# Mutating a nanobody against a high potential iron-sulfur protein

The target is the high potential iron-sulfur protein from Rhodanobacteraceae.

Target sequence: MRASAAGLPHLSPTDPAAQALGYVEDTAQVDQAKYPNHKPSQDCSNCNFYRGAAGAPWGPCQLFPGKDVNAKGWCSAHATRK

Starting nanobody (VHH), numbered sequentially along the chain: QLQLVESGGGLVQAGGSLRLSCTASGSTDFSGWFRQGPGKEREFVASIFSDSGRTYYVDSVKGRFTISRDNAKNTLYLQMNSLKSEDTAVYYCAAVDEYDDDYILHWGKGTRVTVSS

The predicted pose of the binder on its target:
Amino acid sequence: MRASAAGLPHLSPTDPAAQALGYVEDTAQVDQAKYPNHKPSQDCSNCNFYRGAAGAPWGPCQLFPGKDVNAKGWCSAHATRK
Amino acid sequence: QLQLVESGGGLVQAGGSLRLSCTASGSTDFSGWFRQGPGKEREFVASIFSDSGRTYYVDSVKGRFTISRDNAKNTLYLQMNSLKSEDTAVYYCAAVDEYDDDYILHWGKGTRVTVSS
């Protein structure tokens, strides 16, 4: 069953892939001691892997096939658009 | 377009080892391994970034699998030790072309790994 208007189930922070990459649903929740390269300005909405529509709260990410990620989320594989 | 060719899959007994290789037709930025077990979705296993060399692994493979790359050969490796039956899957190489403005993740066709008890 789809969980959002984008049509894919939401990635859970407890999924093994989410845990491997340190995914959180809100970039403000990132443990800075564990991820010292994290910047508060980084989130999925400005990540090169993100494929969600502008303004949508959830959207697909190439690193998590079959799942939508929170646009305000973050993971340690974040690739900031230049 | 970036092409990725995996090799090294096969049948191995539990506790054994295999080394997977993935040769890319060009330089990559992100590269990693995913796997798809029977009846499951394709899921992340390990990744490595070319610029930092930083690696990430799912917990179920930590200490047993090692991802590495040889930039001169455009080749990504996955050394799999202490294999378990739950590691049985088709393993896919995935990578982004270093110079692709669209940052599209490309996939290989996969190589099958079967771990027997």

Nothing here is measured, and all structures and effects on binding are a model's predictions.

## Design 1

Y56T + V96A + Y99D is applied to the starting nanobody. Binder Y56 lies against target L21 and S76, hydrogen-bonding to the latter's backbone; V96 grazes target F49, and Y99 has no stable contact.

The design ranks better, and all three mutations are kept. T56 packs against target A20 and L21, and A96 against target F49, although binder W107 leaves target P65. Smaller side chains may let the surfaces settle closer, but no single mutation can be credited.

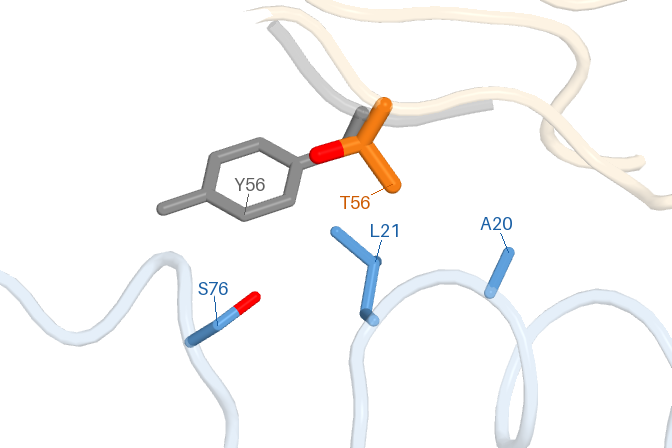
Y56T beside target A20, L21 and S76, with the old side chain gray, the new one orange and target residues blue. In every panel, a dashed line is a polar contact in that particular model; the description keeps to bonds found in a majority of the models.

## Design 2

F30L + E98D + L105Y comes next. Binder F30 rests on target F49 and L63, E98 brushes target K82, and L105 holds target Q62 through packing and a backbone hydrogen bond.

It ranks far worse than design 1. The binder cannot be placed confidently, so its new contacts are unknown. Leucine may cover the hydrophobic patch less well, and tyrosine may fit poorly at 105.

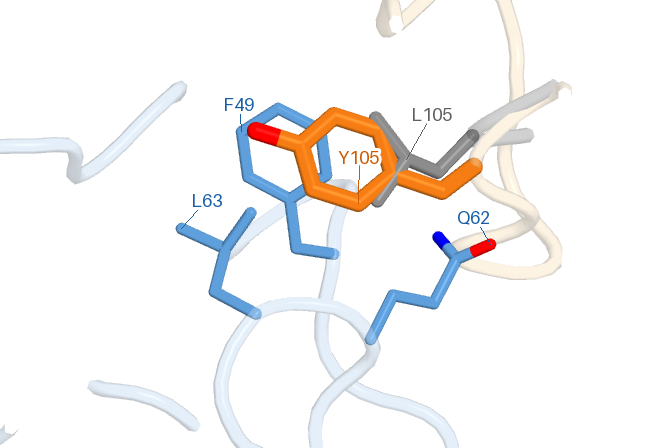
L105Y, overlaid on the earlier design's pose, with target F49, Q62 and L63.

## Design 3

T56N + A96L + L105Q changes the threonine on target A20 and L21, the alanine on target F49 and the leucine on target Q62.

The result ranks far worse, leaving design 1 the best design so far. No reliable pose emerges. Putting polar amides where threonine and leucine provide packing is one plausible cost.

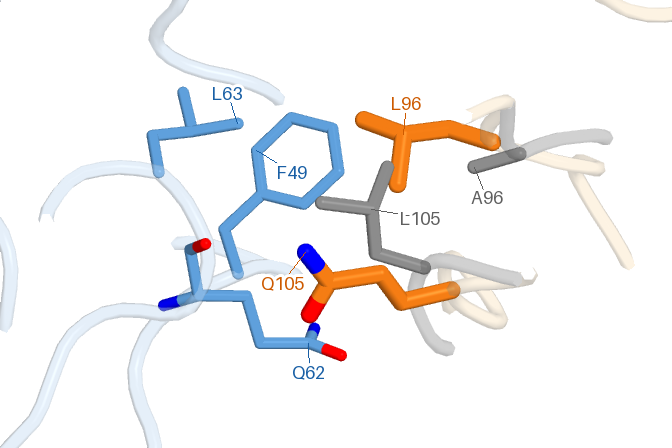
L105Q and A96L, overlaid on the earlier design's pose, with target F49, Q62 and L63.

## Design 4

In D29Y + D97E + Y103G, neither aspartate has a lasting target contact. Binder Y103 covers target N48, F49 and A79 and makes a backbone hydrogen bond to target R51.

This combination ranks better and becomes the best design so far. Y29 hydrogen-bonds to target N48 and packs against target F49 and A79, while G103 makes backbone hydrogen bonds to target R51 and Q62. One tyrosine apparently takes over the other's site, so these two mutations may work as a pair. E97 makes no steady contact.

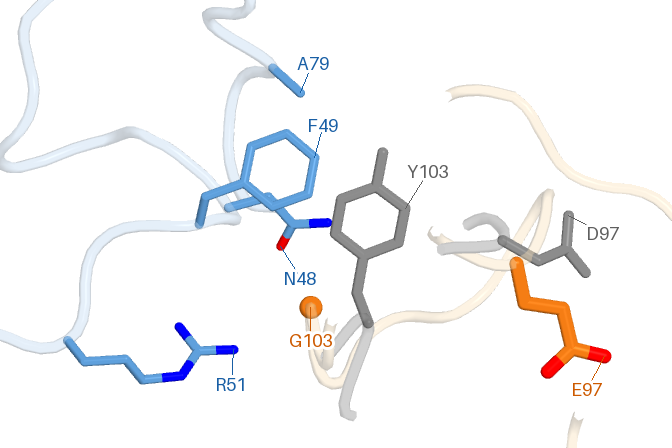
Y103G and D97E with target N48, F49, R51 and A79.

## Design 5

F30E + L105I replaces the ring that now spans target F49, L63 and A77, along with the leucine against target Q62.

Compared with design 4, it ranks far worse, and its placement is uncertain. Burying a carboxylate on a hydrophobic patch is probably costly, though the branching of isoleucine could also matter.

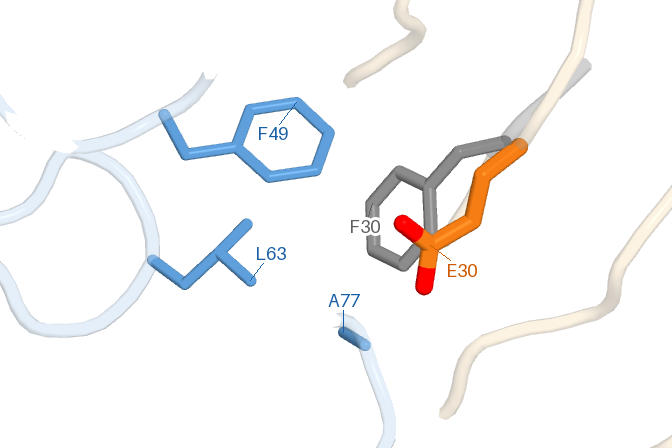
F30E, overlaid on the earlier design's pose, with target F49, L63 and A77.

## Design 6

The mutations are Y29F + S47T + R54F. Binder Y29 hydrogen-bonds to target N48 and covers target F49 and A79, S47 skims target L21, and R54 hydrogen-bonds to the backbone of target S76.

The ranking is far worse. F29 retains the packing, T47 still skims L21, F54 lies on S76, and binder G103 gains a backbone hydrogen bond to N48. Phenylalanine cannot supply either original side-chain hydrogen bond, which suggests that at least one is valuable.

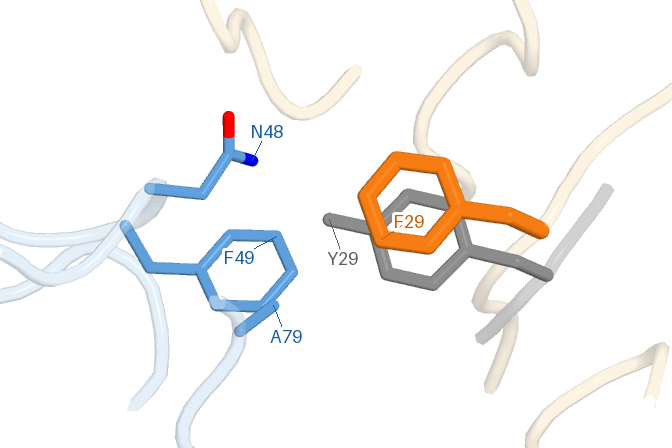
Y29F with target N48, F49 and A79.

## Design 7

T56V + D101E + G103Y alters the threonine on target A20 and L21, an aspartate lightly touching target N48 and K82, and the glycine bonded to target R51 and Q62.

This design ranks worse than design 4. V56 preserves the packing, E101 grazes N48, and binder R54 gains a hydrogen bond to target S76. Y103 returns to target N48, F49 and A79 but lacks the R51 bond, and it may compete with binder Y29 for that surface.

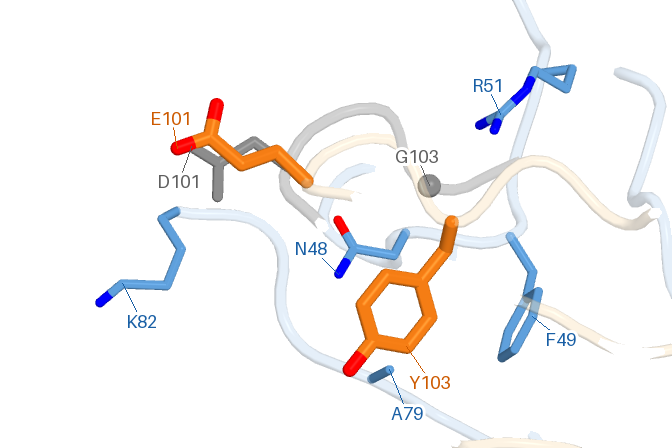
G103Y and D101E with target N48, F49, R51, A79 and K82.

## Design 8

Y29M + G103Q + I104H replaces the tyrosine on target N48, F49 and A79, the glycine bonded to target R51 and Q62, and an isoleucine just reaching that same pair.

It ranks worse. M29 only brushes A79. Q103 engages N48 and H104 hydrogen-bonds to R51, but the original backbone bonds from binder positions 102 and 103 disappear. The new polar contacts seem not to repay these losses.

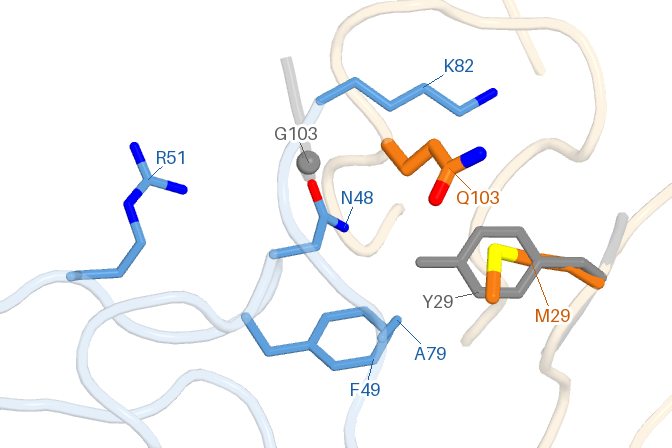
G103Q and Y29M with target N48, F49, R51, A79 and K82.

## Design 9

F49Y + T56Y introduces two tyrosines. The binder's own F49 sits on target A77, and T56 on target A20 and L21.

The pair ranks far worse than design 4. Y49 adds a hydrogen bond to the A77 backbone, while Y56 packs against target L21 and S76, and binder R54 loses its bond to the S76 backbone. The large ring at 56 may displace that arginine.

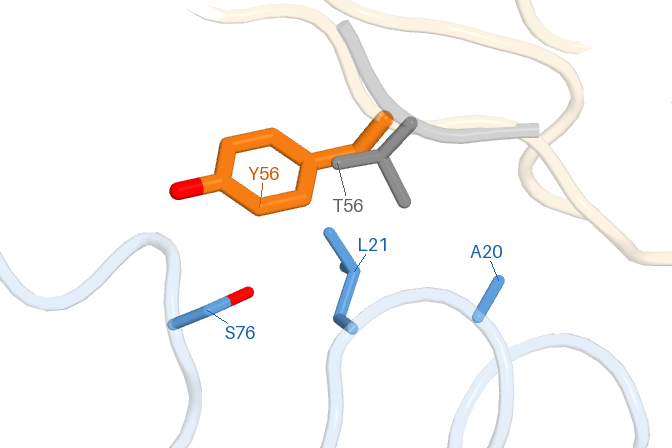
T56Y with target A20, L21 and S76.

## Design 10

T56F + A96W + D101S enlarges the residues on target A20 and L21 and on target F49, and shortens the aspartate near target N48 and K82.

The outcome is a worse ranking. F56 meets target L21 and S76, binder V58 reaches target P16, and W96 covers target N48, F49 and A79. Binder Y29 loses its N48 bond and F49 packing, so tryptophan appears to crowd it out.

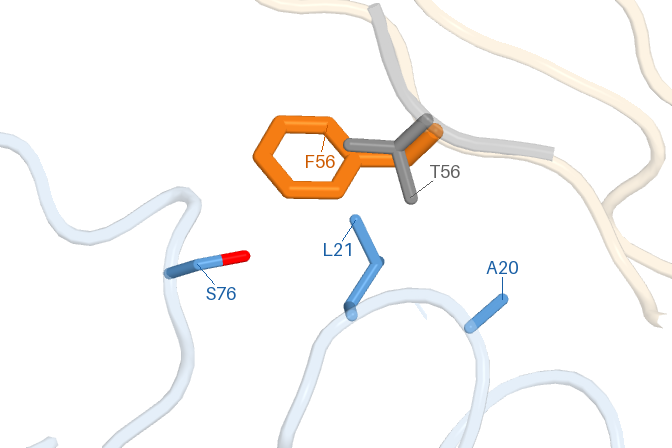
T56F with target A20, L21 and S76.

## Design 11

Here the mutations are F30Y + F49W + G103L. Binder F30 contacts target F49, L63 and A77, binder F49 shares A77, and G103 bonds to target R51 and Q62.

This variant ranks far worse and yields no dependable pose. All three residues grow, making crowding possible, but no contacts are available to confirm it.

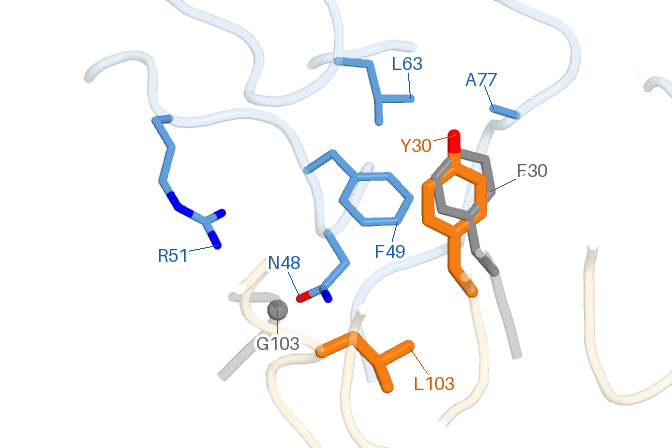
G103L and F30Y, overlaid on the earlier design's pose, with target N48, F49, R51, L63 and A77.

## Design 12

F30M + S47P + D101I changes the ring on target F49, L63 and A77, plus two marginal contacts: binder S47 with target L21, and D101 with target N48 and K82.

Against design 4, it ranks far worse. M30 retains only target F49, while P47 and I101 remain marginal. Binder T56 trades L21 packing for a hydrogen bond to the target A20 backbone. Reduced hydrophobic coverage is a likely cause, and proline may also distort the framework.

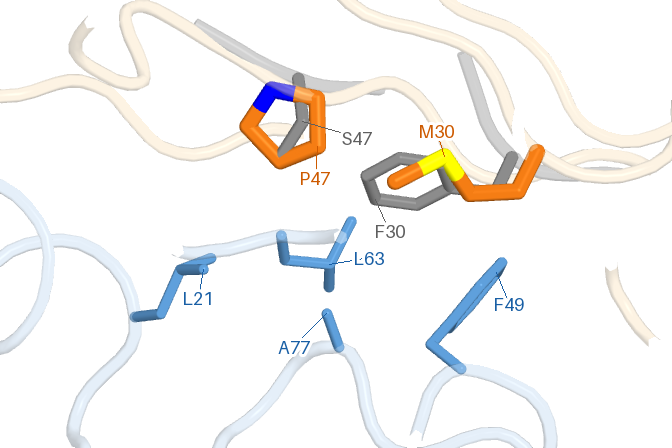
F30M and S47P with target L21, F49, L63 and A77.

## Design 13

F49Y + D51S + T56Y alters binder F49 on target A77, D51 with no stable partner, and T56 on target A20 and L21.

The design ranks far worse. Y49 stays on A77, S51 finds no partner, and Y56 covers target A20, L21 and S76. Binder Y29 and R54 lose their hydrogen bonds to target N48 and S76, which the extra packing apparently cannot offset.

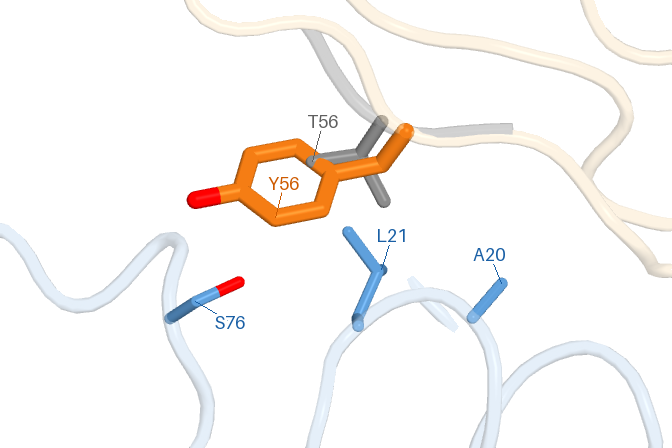
T56Y beside target A20, L21 and S76.

## Design 14

T56M + A96Y replaces the threonine against target A20 and L21 and the alanine against target F49.

A far worse ranking follows. M56 keeps only L21. Y96 hydrogen-bonds to target N48 and packs against N48 and F49, while binder Y29 loses its hold on both. As with tryptophan, a large ring at 96 seems to take contacts from a neighbour.

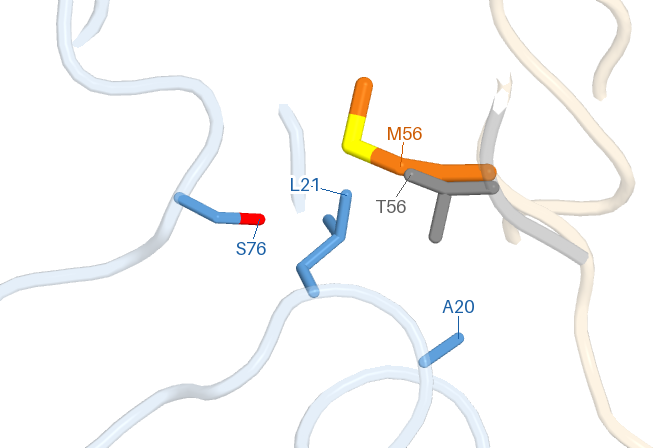
T56M with target A20, L21 and S76.

## Design 15

F30H + F49Y + L105I modifies binder F30 on target F49, L63 and A77, binder F49 on target A77, and L105 on target Q62.

It ranks far worse than design 4, with no trustworthy pose. A more polar ring at 30 may suit the hydrophobic patch poorly, although both accompanying mutations also occur in other poorly ranked designs.

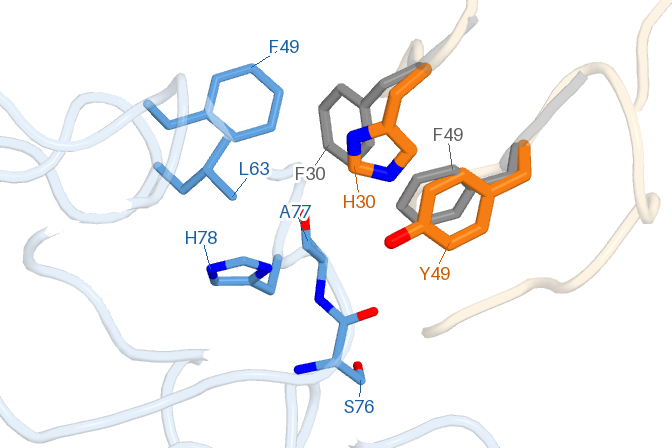
F30H and F49Y, overlaid on the earlier design's pose, with target F49, L63, S76, A77 and H78.

## Design 16

F49V + D102G + G103A removes the binder ring on target A77 and changes two residues that make backbone hydrogen bonds, D102 to target R51 and G103 to target R51 and Q62.

The combination ranks far worse. The pose shifts, and none of the new residues holds a steady contact. Backbone bonds depend on loop shape, which moving a glycine could alter; losing the ring may contribute too.

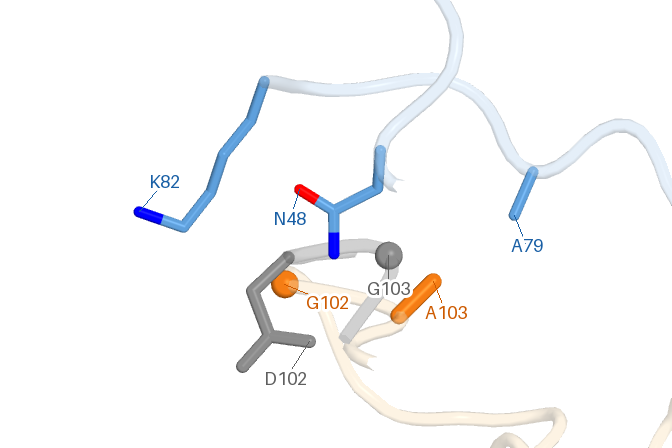
G103A and D102G, with the old binder overlaid on the new pose, beside target N48, A79 and K82.

## Design 17

S50D + I104L changes a serine without stable target contacts and an isoleucine that lightly touches target R51 and Q62.

This design ranks better than design 4, and both mutations are carried forward. D50 and L104 are as peripheral as their predecessors, but binder L105 gains packing against target F49. A subtle loop adjustment may be responsible; the mutated residues' own contacts do not explain the gain.

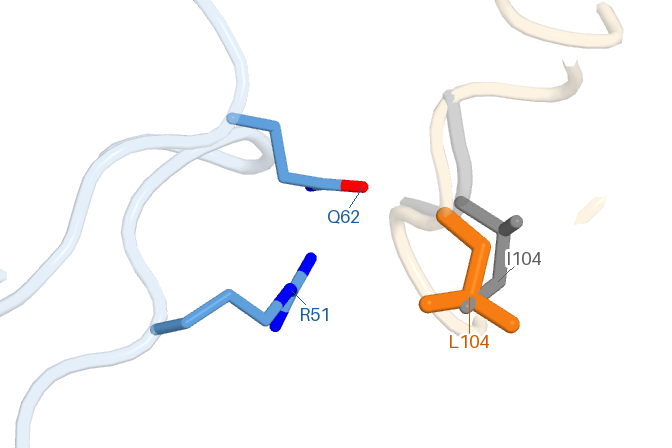
I104L with target R51 and Q62.

## Design 18

T56Y + A96V restores two starting residues, replacing the threonine on target A20 and L21 and the alanine on target F49.

Relative to design 17, it ranks far worse. Y56 lies on target L21 and S76, and V96 on target F49. Binder V58 gains target P16 and D101 forms a salt bridge with target K82, but binder Y29 leaves target F49 and R54 loses its S76 backbone bond. This supports a small residue at 56, 96 or both.

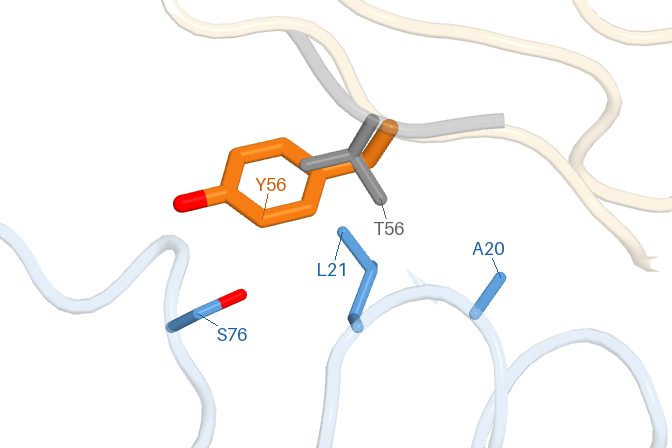
T56Y near target A20, L21 and S76.

## What the target wants from a binder

Design 17 is the best overall, carrying D29Y + S50D + Y56T + V96A + D97E + Y99D + Y103G + I104L. It ranks far better than the starting nanobody, and its interface is predicted with confidence.

Final sequence: QLQLVESGGGLVQAGGSLRLSCTASGSTYFSGWFRQGPGKEREFVASIFDDSGRTTYVDSVKGRFTISRDNAKNTLYLQMNSLKSEDTAVYYCAAAEEDDDDGLLHWGKGTRVTVSS

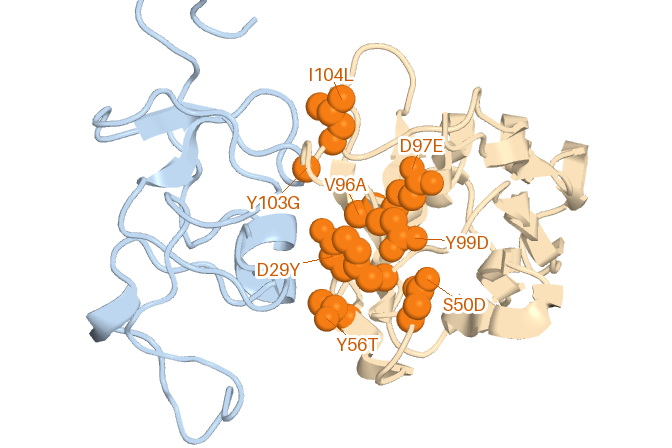
The final complex, with the target pale blue, the binder pale orange and side chains that differ from the start as orange spheres.

The predictions favor hydrophobic cover centred on target F49. Binder F30 spans target F49, L63 and A77, and L105 packs against target F49 and Q62. Every design replacing either ranks far worse, though always alongside other mutations. Binder F49 is likewise best left on target A77, while binder F34 and R42 meet target L63 and P65, respectively.

Around this patch, the predictions favor specific hydrogen bonds: tyrosine at binder 29 for target N48, arginine at 54 for the target S76 backbone, and a loop presenting the D102 and G103 backbone to target R51 and Q62. On the helix bearing target A20 and L21, they favor a compact threonine at binder 56, alongside F44 and V58. Alanine at 96 appears to leave room for binder Y29.

The changes to avoid are polar replacements at binder 30, bulky residues at 56 and 96, and a second ring competing for the site of Y29. Designs that gain contacts while displacing established hydrogen bonds repeatedly rank worse in these predictions.